A phenylalanine, set among leucines and isoleucines with a lysine and an arginine nearby, marks the site studied on the enoyl-CoA hydratase/isomerase domain-containing protein of Rickettsia asiatica. The binder was an 89-residue minibinder. All structures and effects on binding described here came from a prediction model, not from experiments.

Target sequence: MNCLNHNVFYLLQEAVSKAENDGKNLYIYPQGNNFSAGADLKLLLSYIEDDNFHDLENLLKVGQQTVLHLKYSGTHIVSCAKGVALRGGCELLLHSSYIVANQELNTGLVELGVGLIPSWGGVTEMFVRSNGDKTKLIRNIRNIIEQNKSSSADYFKADYEVENMQVNMNKHYILDEALKLNLSKKIV

Starting binder: SLIEKFEKYFKKQGAEVKIKAEPYKKGKGNFRFFFTDKFVKKKLKEFKKSKDPDIRELARLMEKFLEKSEPLNDPFTLMNMIEAMEALQ

The binder began with helices 3 and 4, and the loop between them, against the target. Each trial made one or more swaps in the parent, meaning the best design up to that point. Swapped positions are always the binder's.

Trial 1 swapped F to G at position 6, in helix 1, where the phenylalanine had no steady target contact. Predicted affinity was about unchanged, and the parent stayed. The pose shifted, but glycine made no steady contact either, suggesting that the interface did not depend on this ring.

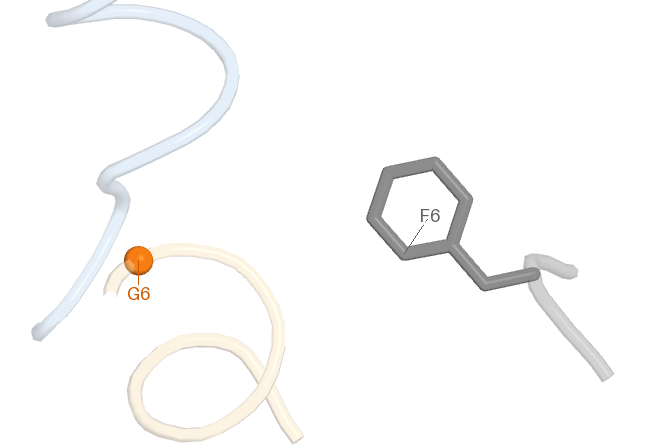
F to G at position 6, with the old binder laid onto the new pose, the old side chain gray and the new orange; target residues, blue in close-ups, are too distant to appear. These views use one predicted model apiece and draw its polar contacts as dashes; some don't hold up in repeat predictions, and the text doesn't count them.

Trial 2 swapped E to H at position 57, T to W at 77 and M to T at 81. The glutamate had touched the target's I138 and formed a salt bridge with its R142, while the threonine had met I117 and V123, and the methionine V123 and F127. The variant underperformed in silico and could not be placed reliably. Lost charge pairing, crowding by tryptophan and reduced cover for F127 were all possible causes.

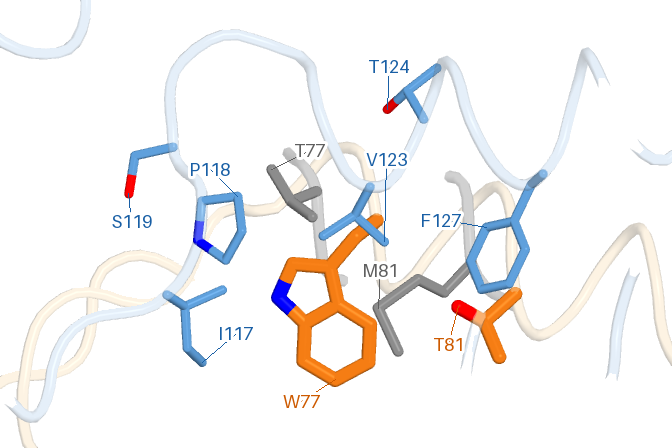
T to W at position 77 and M to T at 81, with target I117, V123, T124 and F127.

Trial 3 swapped K to F at position 20, I to T at 55 and F to Y at 65. The lysine had no steady contact, the isoleucine had rested on the target's K134, and the phenylalanine had filled a hydrophobic patch formed by L112, I117, P118, V123, I144 and I145. Predicted affinity fell, and the pose became uncertain. A tyrosine hydroxyl may have been costly to bury there, though the swaps were not separated.

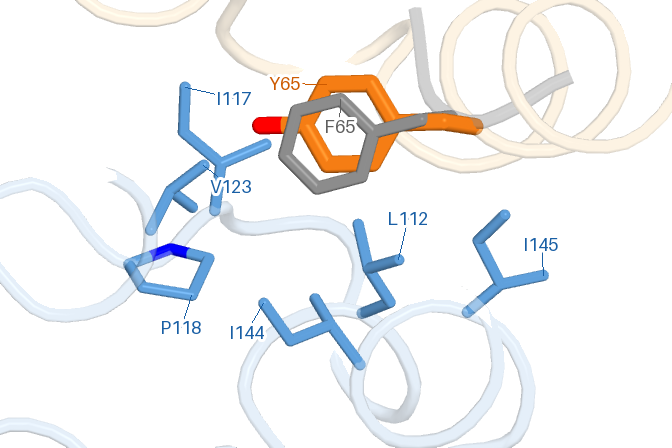
F to Y at position 65, with target L112, I117, P118, V123, I144 and I145.

Trial 4 swapped Y to G at position 9, L to F at 58 and L to A at 72. The tyrosine had no steady contact; L58 had lain against the target's L137 and I138, and L72 against its L116. This was a poorer predicted binder, with no dependable pose. The ring may have been too bulky, the alanine too small, or the glycine too flexible for helix 1.

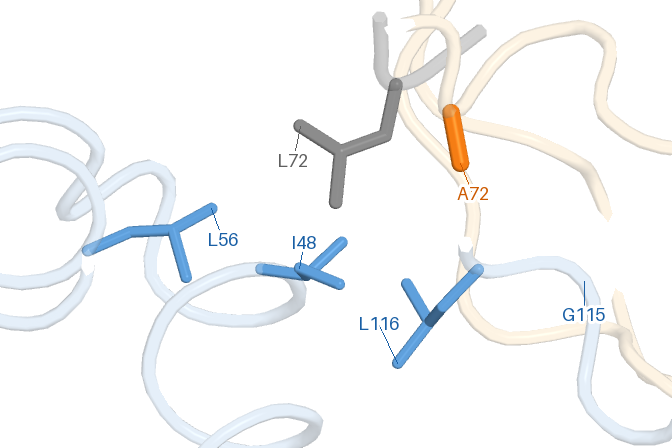
L to A at position 72, with target I48, L56, G115 and L116.

Trial 5 swapped Y to G at position 9, F to Q at 65 and F to L at 76. F65 had occupied the target's hydrophobic patch, F76 had only grazed its Q64, and Y9 had no steady partner. The set was predicted to be damaging and left the binder's placement unclear. A polar amide among nonpolar side chains was a plausible liability.

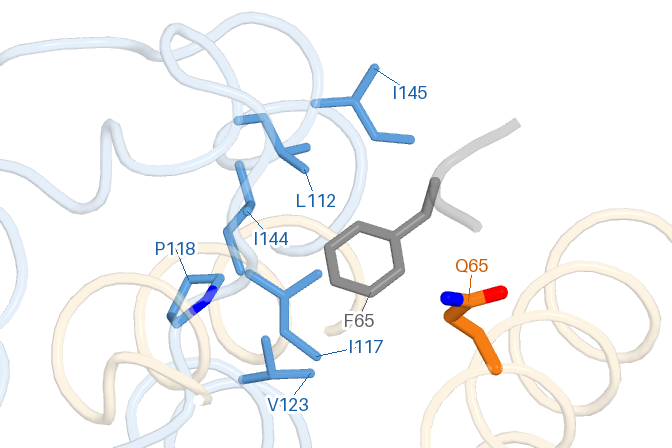
F to Q at position 65, laid onto the parent's pose, with target L112, I117, P118, V123, I144 and I145.

Trial 6 swapped P to L at position 71, in the loop between helices 3 and 4, where the proline had no steady target contact. Predicted affinity rose sharply, and this became the parent. The pose shifted, the leucine settled against the target's G115, and the backbones of both L71 and the binder's E70 hydrogen-bonded to that glycine's backbone. Proline lacks an amide hydrogen and restricts the chain, so removing it probably freed the loop to pair with the target.

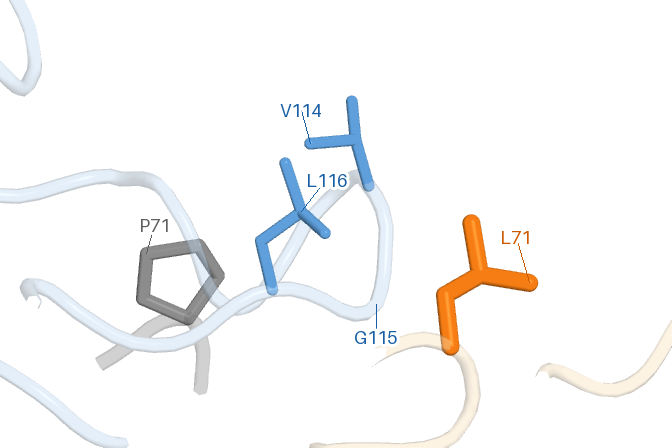
P to L at position 71, with the old binder laid onto the new pose beside target V114, G115 and L116.

Trial 7 swapped D to N at position 54, F to M at 65 and L to F at 72. The aspartate had touched the target's K134 and I138, and F65 its hydrophobic patch; L72 by now met L56, L60 and L116 and had a backbone hydrogen bond to G115. The variant outperformed the parent in silico and replaced it. Asparagine kept the same partners, methionine retained L112, I117, I144 and I145, and F72 held L56 and L60. Elsewhere, the binder's M62, D74 and F76 gained packing on F127, L60 and Q64 respectively, while its L88 lost packing on K134. A flexible, nonpolar methionine may have helped the helix settle, but no swap could be credited alone.

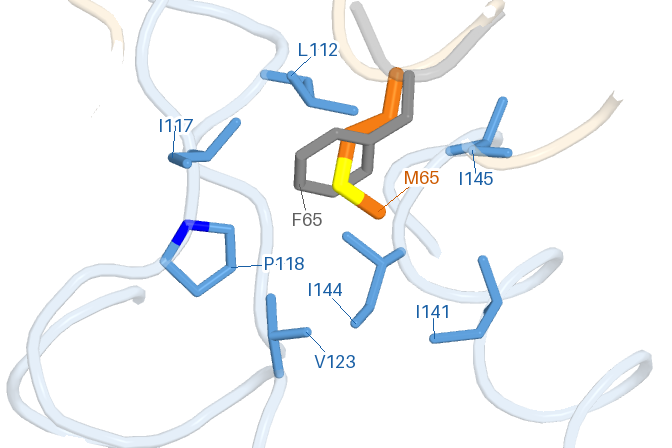
F to M at position 65, with target L112, I117, P118, V123, I141, I144 and I145.

Trial 8 swapped F to L at position 6, L to G at 58 and K to W at 68. F6 had no steady contact, L58 had covered the target's L137 and I138, and K68 had lain across L112 and I145. The result was expected to be a much weaker binder, and its pose was unresolved. Glycine likely removed packing and loosened helix 3, and tryptophan may have been hard to accommodate.

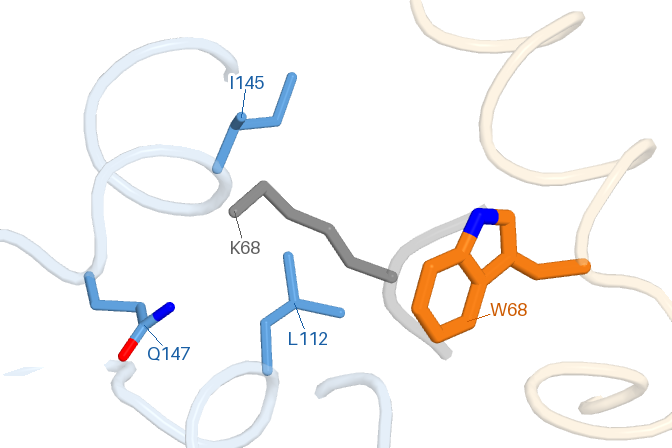
K to W at position 68, laid onto the parent's pose, with target L112, I145 and Q147.

Trial 9 swapped F to L at position 6, K to N at 11 and E to P at 16, none of which had steadily touched the target. The swaps were predicted to be tolerated, without displacing the parent. L6 reached the target's L45 and V114, and the binder's N30 and M65 picked up F53 and I141, for no clear benefit. This made the leucine at 6 an unlikely cause of the previous trial's drop.

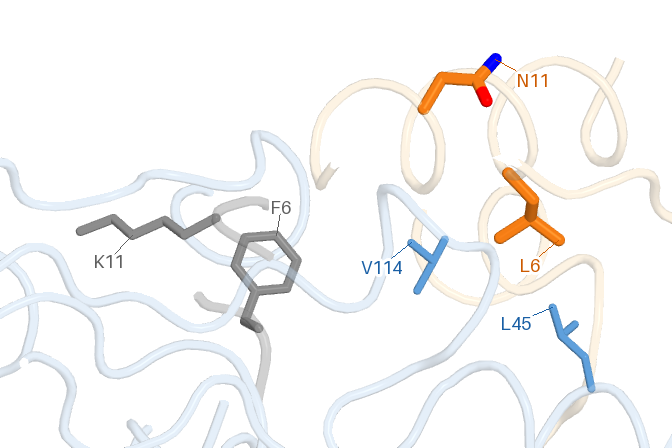
F to L at position 6 and K to N at 11, with the old binder laid onto the new pose beside target L45 and V114.

Trial 10 swapped E to K at position 57, T to F at 77 and L to F at 88. The glutamate had touched the target's I138 and paired with R142, the threonine had met I117 and V123, and the leucine had touched G132 and hydrogen-bonded to K134 through the backbone. Predicted affinity fell steeply, and no credible pose emerged. Lysine would have turned attraction to R142 into repulsion, and either ring may have added crowding.

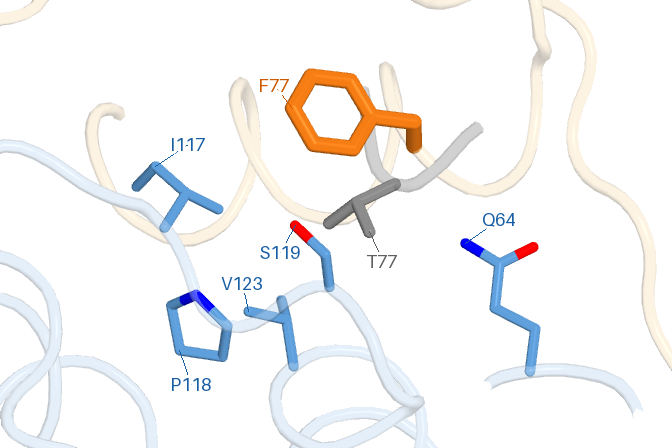
T to F at position 77, with target Q64, I117, P118, S119 and V123.

Trial 11 swapped F to W at position 31, L to I at 61 and A to M at 84. These had respectively brushed the target's F53, rested on I138 and I145, and touched F127. The variant underperformed in silico. Yet W31 packed against D51 and F53, I61 added I141, and M84 added T124; the binder's L71 also gained L45 and L116, while its F76 lost Q64. The contacts did not explain the decline.

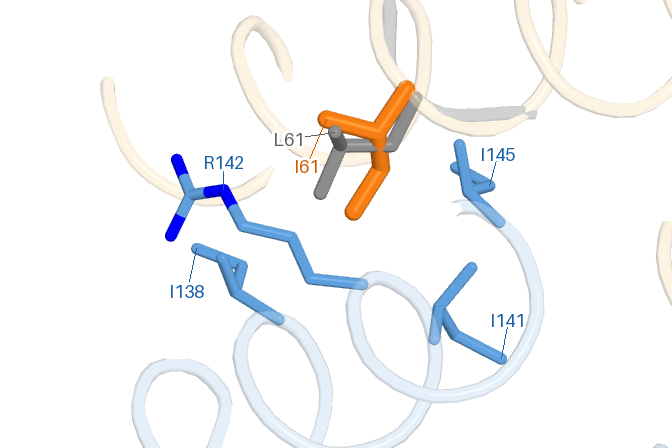
L to I at position 61, with target I138, I141, R142 and I145.

Trial 12 swapped D to S at position 52, L to F at 61 and F to Y at 76. The aspartate had formed a salt bridge with the target's K134, the leucine had met I138 and I145, and the phenylalanine had lain on the target's E57, K61 and Q64. This was a far poorer predicted binder that could not be positioned with confidence. Serine gave up the charge pair, and position 61 may have needed leucine's particular shape.

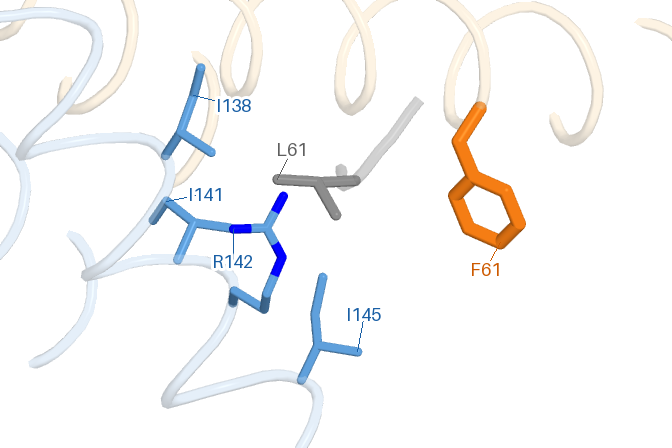
L to F at position 61, laid onto the parent's pose, with target I138, I141, R142 and I145.

Trial 13 swapped E to L at position 57, D to Q at 74 and M to I at 81. The glutamate had paired with the target's R142, the aspartate had touched L60 and I117 and hydrogen-bonded to Q64 and S119, and the methionine had covered F127. The combination was predicted to be severely damaging, with no trustworthy pose. Removing both carboxylates probably cost polar anchoring, and isoleucine lacked methionine's reach.

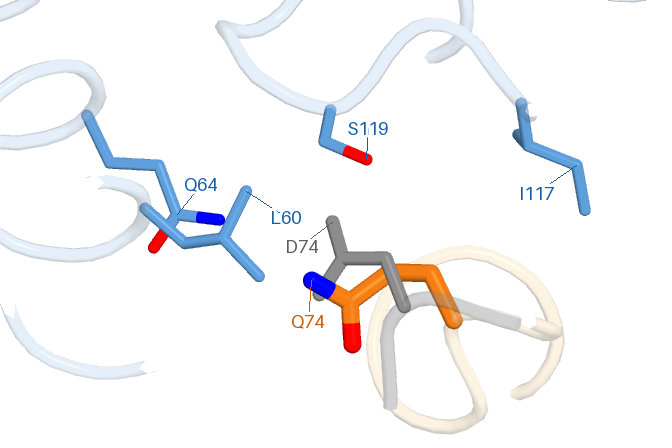
D to Q at position 74, with target L60, Q64, I117 and S119.

Trial 14 swapped S to A at position 69, where the serine had skimmed the target's L112, G115, L116 and I117. Predicted affinity held level, and the parent was kept. Alanine made similarly faint contact. The binder's F72 gained a backbone hydrogen bond to G115, while its M62 and D74 lost packing on F127 and L60. The serine hydroxyl appeared dispensable.

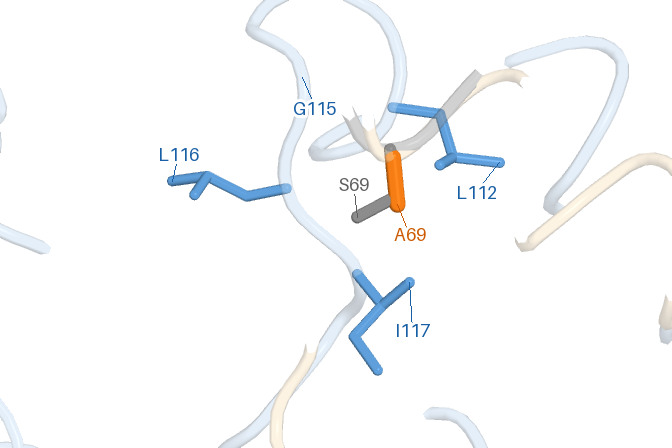
S to A at position 69, with target L112, G115, L116 and I117.

Trial 15 swapped Y to R at position 9, L to I at 71 and F to D at 72. The tyrosine had no steady contact, the leucine had paired with the target's G115, and the phenylalanine had covered L56 and L60. The variant was expected to be a weaker binder. In a shifted pose, I71 met I48, L56 and L116 but lacked the G115 hydrogen bond, and neither R9 nor D72 made steady contact. Contacts gained elsewhere apparently did not offset the lost backbone pairing and hydrophobic cover.

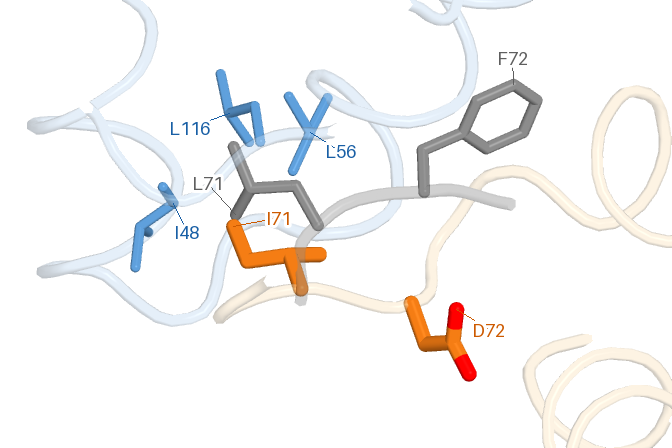
L to I at position 71 and F to D at 72, with the old binder laid onto the new pose beside target I48, L56 and L116.

Trial 16 swapped S to L at position 69, A to Q at 84 and L to I at 88. The serine had skimmed the target's L112 and G115 to I117, the alanine had touched F127, and the leucine had met G132 and hydrogen-bonded to K134. The set was predicted to be advantageous and was carried forward. L69 packed against L112, L116 and I117, Q84 spanned T124 and F127, and I88 kept the backbone hydrogen bond while packing on K134. The binder's L71 gained L45 and L116, and its D74 lost I117. Leucine plausibly filled space that serine and alanine left empty, though its share of the gain was not isolated.

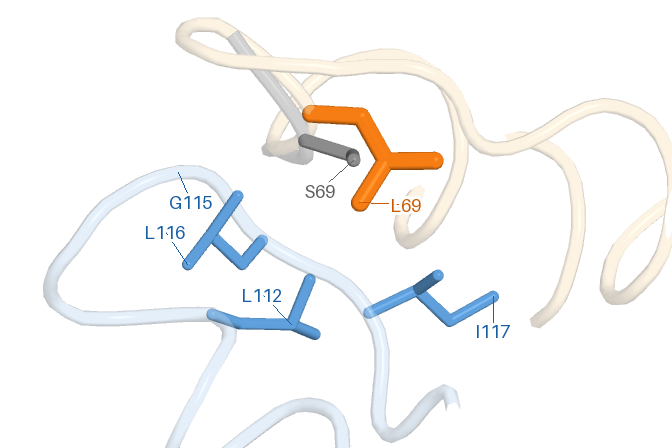
S to L at position 69, with target L112, G115, L116 and I117.

That design, combining trials 6, 7 and 16, was the best overall. It far outperformed the start in silico and had a confidently predicted interface.

Final binder: SLIEKFEKYFKKQGAEVKIKAEPYKKGKGNFRFFFTDKFVKKKLKEFKKSKDPNIRELARLMEKMLEKLELFNDPFTLMNMIEQMEAIQ

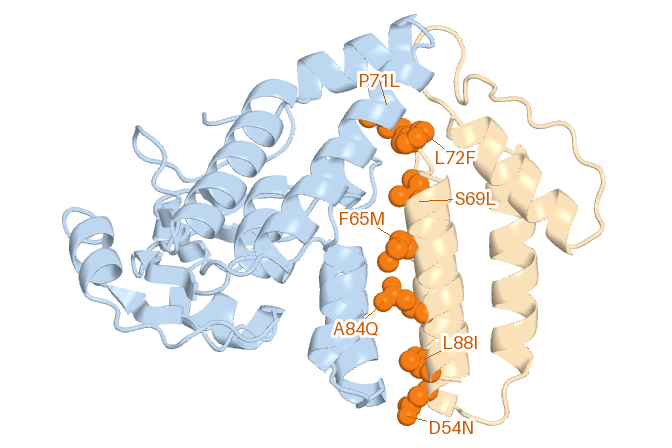
The whole final complex, with the target pale blue, the binder pale orange and side chains that differ from the start as orange spheres.

The predictions favored a binder loop able to pair its backbone, at positions 70 to 72, with the target's G115. Leucine in place of proline at 71 was the only swap shown to help on its own. Around it, the best design placed nonpolar side chains: M65 and L69 against the target's L112 and I117, and F72 against L56 and L60. The binder's L58 and L61 covered the target's I138, with L61 also reaching I145, while M62, M81, Q84 and M85 gathered around F127. Acidic residues at 52, 57 and 74 supplied partners for the target's K134, R142 and S119.

The predictions disfavored designs that removed those acids, put aromatic rings at 58, 61 or 77, placed glycine at 58, introduced polar groups at 65, or put a small or charged residue at 72. Those swaps all came in combinations, so each remained a suspect rather than an established cause. Added contacts alone did not ensure higher predicted affinity.